The surface this binder covers on its target, 2-amino-4-hydroxy-6-hydroxymethyldihydropteridine pyrophosphokinase from Helicobacter, spans several strands and a neighboring helical stretch. It is largely hydrophobic, with charged side chains around the rim.

Target sequence: MREIICHSFFPMKQTNRLYLQNTSILSLGGNLKNPIKTFINLFRSLQNNRNIVLVSTSPIYKNPPFGYTNQNDFYNATMILTTNMCLIEFYRFVFYLERIFGRKRKRKFKNAPRILDIDILFFNDIFFRSSKLNIPHPHWQERESVLIPLLYQVNYKGN

The starting design, a 64-residue minibinder with three helices: DEDEVEYFIGKLLVRVFKRLFPNFDDEEIIEKIKKILKRFGDKIDKEDLESAVESLIKFFRKVR

Computed backbone of the complex, before any changes:
């Protein structure tokens, strides 16, 4: 089932802040435990980080699992932020966030469900391709889980 | 203020969509976005989404 969910800090627009040098867009995803609570905890951590200025978040988009018939629904959102970190520093920071908010175990399962996935969709118009990091992600233009929250970033009014 | 944040987001998303569809002109990109809305809009509350698309179209014209 597809649904737009408004909850604390999703959506949000922050005003009256000075932006930092680099602009990024993150895509959040999860289908284990309580994804809404996980997103809120992530938001609060970023809000308190001096190297981050949160600009806006989308509402949360609940959507059916892609390619899985017997899985929990996914929850997705986007975040627009600015940072003084360079790309590599920011990538390491995002990886760290996934570990502390998303996964307590260090196991790596192929196709394993995740408590929190964070993808970097955009970093200052940089086009970057490697085995571990791709910006922009090569297939996100085909994914409703990214596109729908991203469209809601524009002039969202929410009820 | 809020107008400044909305302008920032609008300009950013124009840049993002142009990178998504690098071989498409602005009207082709807008048409792609409208197709996405038509495919999924009926399955969610589409009034806010339609308003967002209209605003994004205005930003495509402003960024020129």
């Amino acid at each position: 089932m597809r649904e737009i969910i408004c909850h604390s800090f999703f959506p949000m627009k922050q005003t009256n802040r000075l932006y930092l040098q680099n602009t990024s867009i993150l895509s959040l995803g999860g289908n284990l435990k309580n994804p809404i609570k996980t997103f809120i905890n992530l938001f609060r951590s970023l809000q308190n980080n001096r190297n981050i200025v949160l600009v806006s978040t989308s509402p949360i988009y609940k959507n059916p699992p892609f390619g899985y018939t017997n899985q929990n629904d996914f929850y997705n959102a986007t975040m627009i932020l600015t940072t003084n970190m360079c790309l590599i520093e920011f990538y390491r920071f995002v990886f760290y966030l996934e570990r502390i908010f998303g996964r307590k175990r260090k196991r790596k399962f192929k196709n394993a469900p995740r408590i929190l996935d964070i993808d970097i969709l955009f970093f200052n118009d940089i086009f970057f391709r490697s085995s571990k990091l791709n910006i922009p992600h090569p297939h996100w233009q085909e994914r409703e889980s990214v596109l729908i929250p991203l469209l809601y970033q524009v002039n969202y009014k929410g009820n | 203020d809020e107008d400044e944040v909305e302008y920032f987001i609008g300009k950013l998303l124009v840049r993002v969509f142009k990178r998504l569809f690098p071989n498409f002109d602005d009207e082709e990109i807008i048409e792609k976005i409208k197709k996405i809305l038509k495919r999924f809009g009926d399955k969610i509350d589409k009034e806010d989404l339609e308003s967002a698309v209209e605003s994004l179209i205005k930003f495509f014209r402003k960024v020129r």

Every structure and outcome here is computed, and none has been confirmed by experiment. Each variant is built on and compared with the best design so far, called the template.

The D25T variant changes a binder loop residue that has no steady contact with the target. It is predicted to bind better and becomes the template. The threonine makes no steady contact either, so the interface does not explain the gain.

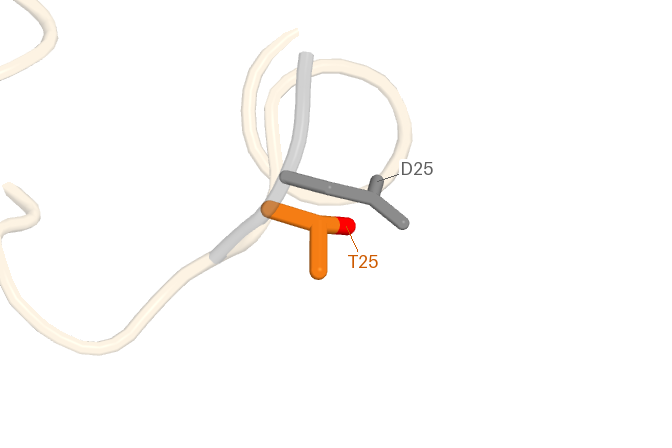
D25T, with the old side chain gray and the new one orange; target residues, blue in these close-ups, are too distant to be drawn here. Here and below, any dashes link polar atoms that lie close in one sampled model; a bond that most other predictions lack is treated as absent in the text.

The binder is next altered by K62E, at a helix 3 lysine with no lasting hold on the target. Its predicted grip stays about as it was, and the template stands. The glutamate also finds no partner, which may be why reversing the charge matters so little.

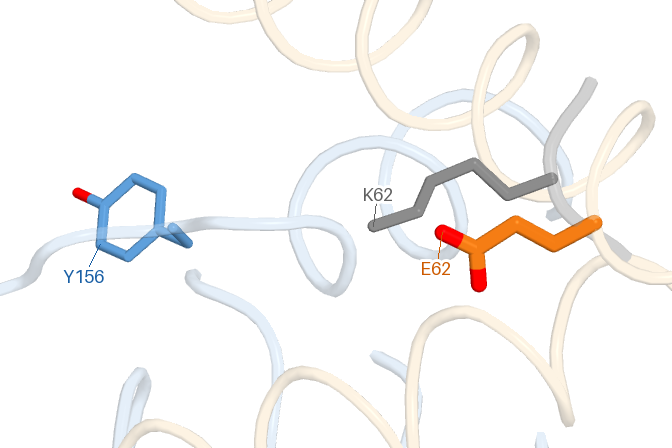
K62E, shown with target Y156.

In F21D/K62W, that lysine changes along with a loop phenylalanine that rests against target Q141. The prediction is a large loss of affinity, and the binder cannot be placed with confidence. Trading an aromatic contact for a charge could be costly, but the two mutations cannot be separated here.

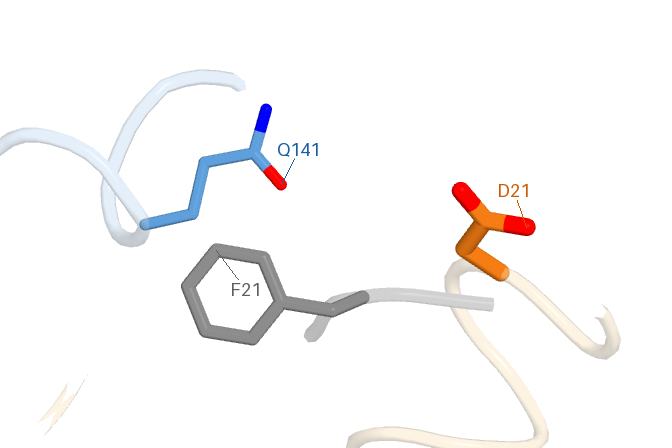
F21D beside target Q141, with the variant laid onto the earlier design's pose.

Consider R15N, at a helix 1 arginine that forms a salt bridge with target D125. It is predicted to worsen binding greatly. The asparagine holds no steady contact, and binder L12 loses target F122. A short, neutral side chain probably cannot replace arginine's reach and charge.

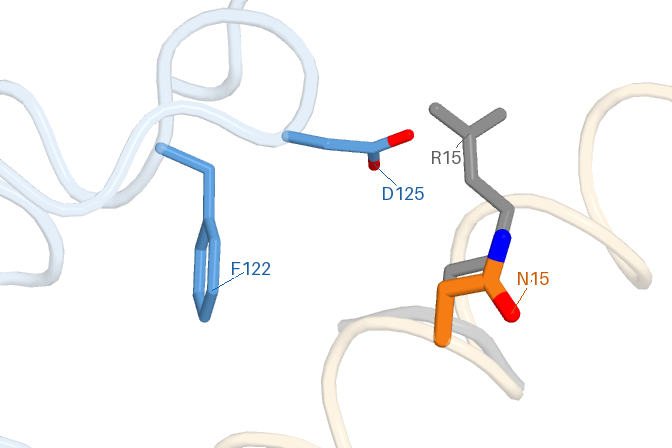
R15N, shown with target F122 and D125.

Now take E4I/L49E. Binder E4 pairs with target R17, while binder L49 in helix 3 lies against target I148, L151 and Y152. Relative to the template, predicted affinity is sharply lowered. The pose shifts, with the new isoleucine meeting target K13, Y19 and V55 and the new glutamate engaging nothing steadily. A carboxylate should suit that hydrophobic patch poorly, though the lost salt bridge may also count.

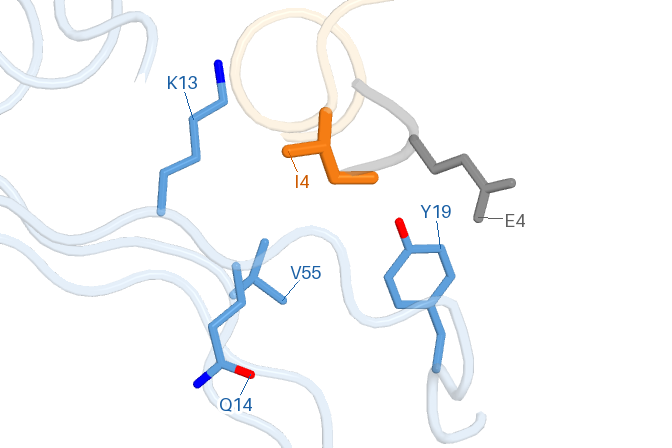
E4I with target K13, Q14, Y19 and V55, the old binder laid onto the new pose.

L12A/A52F changes a helix 1 leucine nestled among target T23, I25, I80 and F122, and a helix 3 alanine that grazes target L151 and V154. After these mutations, the binder likely binds far more loosely. Binder A12 only brushes target I25, while F52 reaches target L151 and Y152. Emptying the leucine's site is a plausible cause, but the added bulk could also hurt.

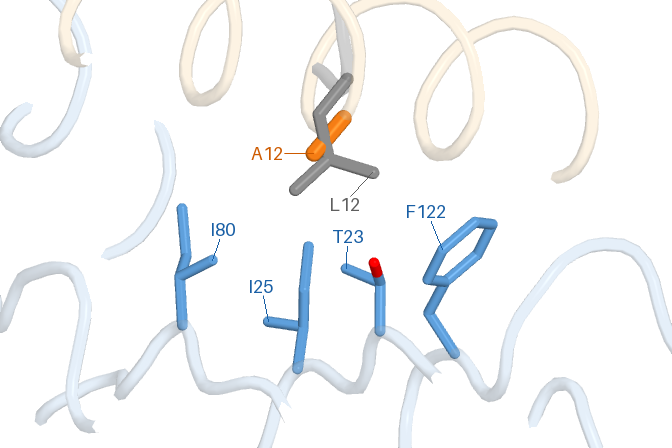
L12A, shown with target T23, I25, I80 and F122.

The K32R/F40Y variant changes two helix 2 residues: a lysine with no steady partner, and a phenylalanine lying against target R2, E144 and I148. It is predicted to bind better and becomes the template, carrying D25T with it. Binder R32 forms a salt bridge with target E142, and Y40 keeps the old ring's neighbors while adding a hydroxyl that may suit their charges. This comparison alone cannot assign the credit.

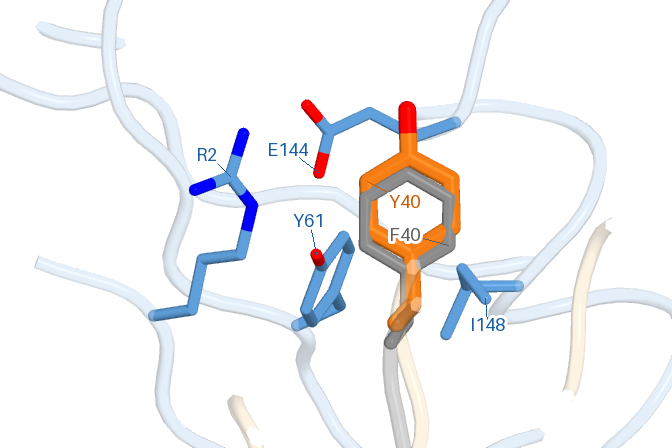
F40Y, shown with target R2, Y61, E144 and I148.

The binder is then altered by V5E, where a helix 1 valine touches target T15. Its modelled grip is greatly loosened, and no reliable pose emerges. Another carboxylate in this already acidic stretch of the binder may be unfavorable, but without a pose that is conjecture.

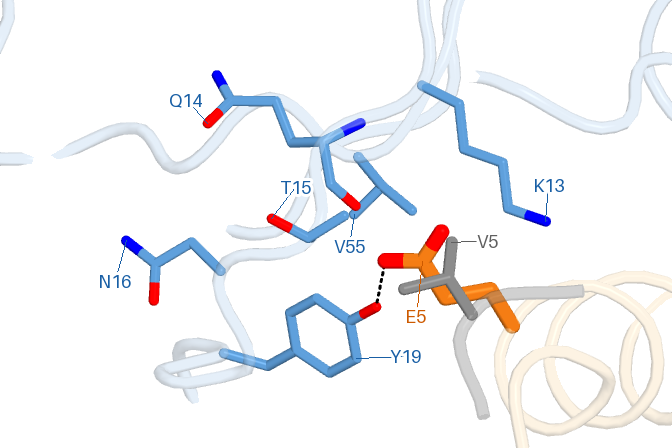
V5E, shown with target K13, Q14, T15, N16, Y19 and V55.

F21Y/Y40L changes the binder's ring on target Q141 and its ring on target R2, E144 and I148. The predicted outcome is a large loss of affinity. The pose shifts: binder Y21 hydrogen-bonds to target Q141, and L40 meets target E144, L147 and I148 but gives up R2. Losing the tyrosine at binder position 40 may matter, though either mutation could have moved the binder.

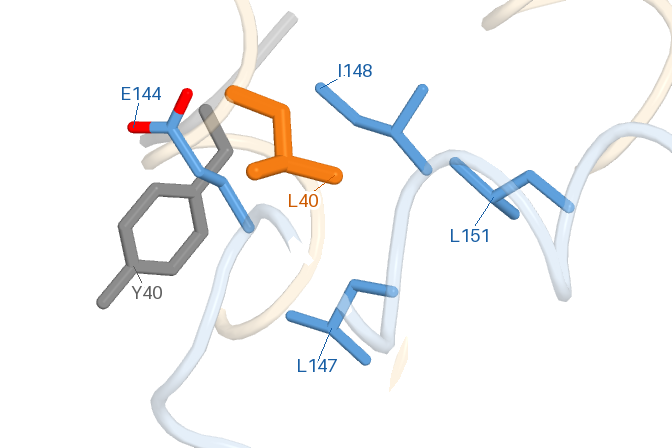
Y40L with target E144, L147, I148 and L151, the old binder laid onto the new pose.

Consider F21M, which changes only the phenylalanine on target Q141. It is expected to worsen binding. Methionine makes no steady contact, and the backbone hydrogen bond from neighboring binder L20 to target Q141 disappears. The rigid ring may brace this corner better than a flexible chain can.

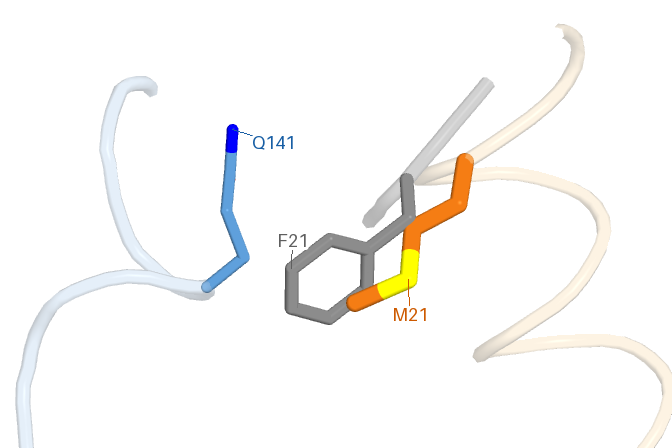
F21M, shown with target Q141.

Next is F17A/A52Q. Binder F17 in helix 1 covers target L147, L150 and L151, while binder A52 skims target L151, V154 and N155. Computed affinity falls far below the template's. Binder A17 loses touch with the leucines, whereas Q52 lies against target L151 and Y152 and hydrogen-bonds to N155. Those new bonds probably cannot repay the lost hydrophobic burial, although neither mutation is tested alone.

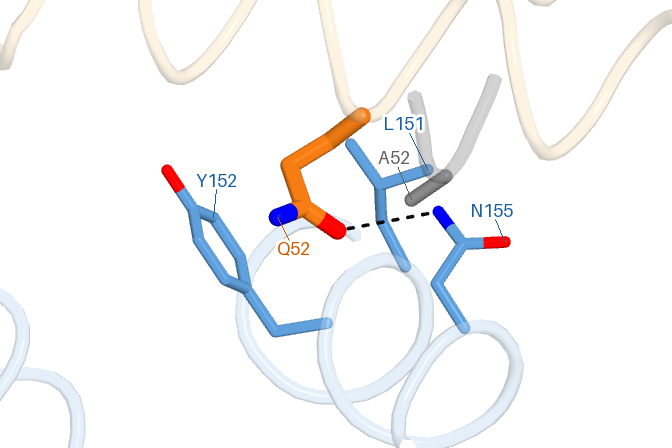
A52Q, shown with target L151, Y152 and N155.

I44L changes a helix 2 isoleucine that sits against target R2, I4 and Y152. Afterward, the binder likely binds as before, and the template is kept. Leucine retains target R2 and I4 and exchanges Y152 for E3, Y61 and I148. The site seems to accept either shape of a similarly sized hydrophobic side chain.

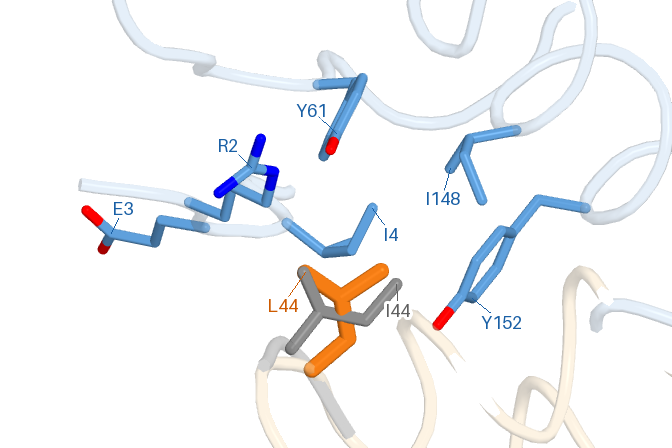
I44L, shown with target R2, E3, I4, Y61, I148 and Y152.

The V5E/A52I variant revisits the valine on target T15 and the alanine at the edge of target L151, V154 and N155. It is predicted to bind worse. Binder E5 touches target Q14 and T15, I52 meets target L151 and Y152, and binder E6 loses its salt bridge to target K13. The loss is milder than with V5E alone, so the isoleucine may partly compensate, but the pair still trails the template.

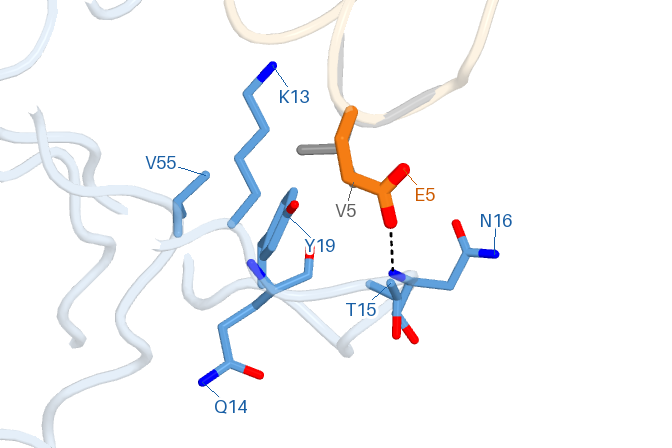
V5E in the double variant, shown with target K13, Q14, T15, N16, Y19 and V55.

The binder is altered by R15H/I44T, at the arginine on target F122 and D125 and the isoleucine on target R2, I4 and Y152. Its predicted grip is much loosened. Binder H15 stays on target F122 but offers D125 a hydrogen bond in place of the salt bridge, and the smaller, more polar T44 has no steady contact. Both changes plausibly contribute.

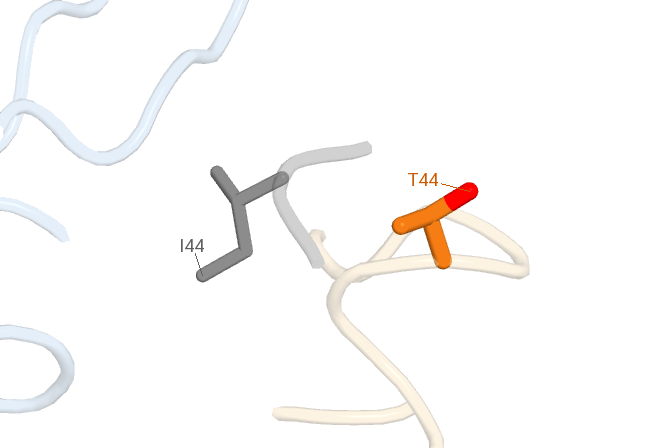
I44T, with the old binder laid onto the new pose and no target residue close enough to be drawn.

Y40F returns the binder's tyrosine on target R2, E144 and I148 to phenylalanine, leaving binder R32 in place. The prediction is a large loss of affinity. The ring keeps the same neighbors, so its contacts do not explain the drop, though binder I44 loses target I4 and other contacts rearrange. Since only the hydroxyl is removed, the tyrosine appears important to the gain from K32R/F40Y.

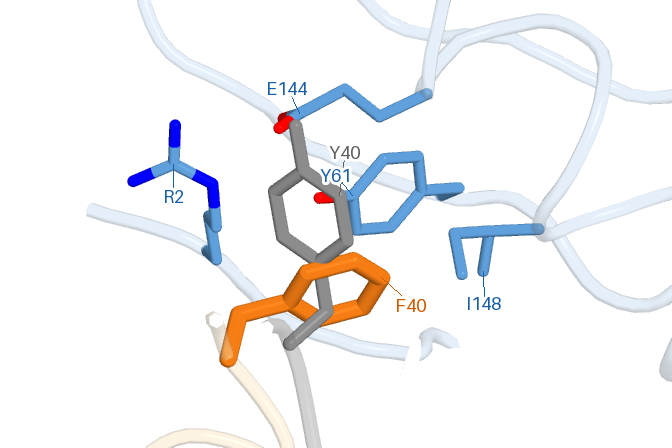
Y40F, shown with target R2, Y61, E144 and I148.

Consider V5Y/I44K, at the valine on target T15 and the isoleucine on target R2, I4 and Y152. It is predicted to worsen binding greatly. Binder Y5 spreads over target K13, T15, V55 and S56, while binder I9 loses target K13 and I80, and K44 makes no steady contact. The tyrosine may crowd helix 1, and the lysine may be repelled by target R2; their shares are unresolved.

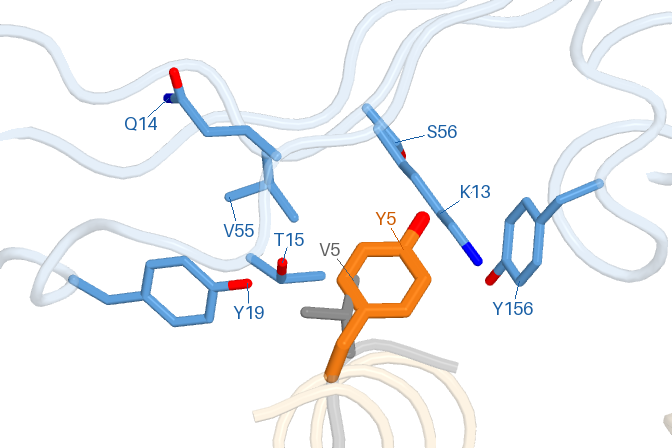
V5Y, shown with target K13, Q14, T15, Y19, V55, S56 and Y156.

The best design overall is D25T/K32R/F40Y, which has a confidently modelled interface and is predicted to bind far better than the start: DEDEVEYFIGKLLVRVFKRLFPNFTDEEIIERIKKILKRYGDKIDKEDLESAVESLIKFFRKVR

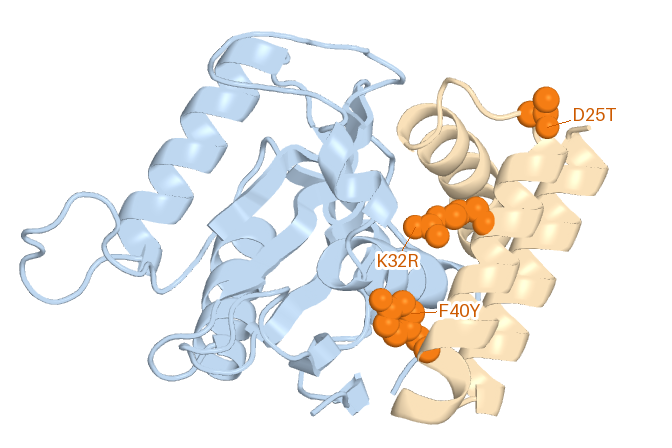
The final complex, with the target pale blue, the binder pale orange and the side chains that differ from the start as orange spheres.

The predictions favor a substantial hydrophobic core. Binder L12 fills the site around target I25, I80 and F122, binder F17 covers the target's leucines 147, 150 and 151, and binder L49 meets target I148, L151 and Y152. Variants that shrink or charge these residues fare badly, though each also carries a second mutation. Binder position 44 does about equally well with isoleucine or leucine.

At the rim, the predictions favor arginine at binder position 15 for target D125, phenylalanine at 21 for target Q141, tyrosine at 40 beside target R2 and E144, and valine at 5 against target T15. Threonine at 25 helps for reasons the contacts leave open, while R32 pairs with target E142 without a demonstrated benefit of its own. The modelled results argue against glutamate at binder position 5, losing the positive charge at 15, the ring at 21 or the hydroxyl at 40, and relying on new contacts at 52 to make up for a weakened core.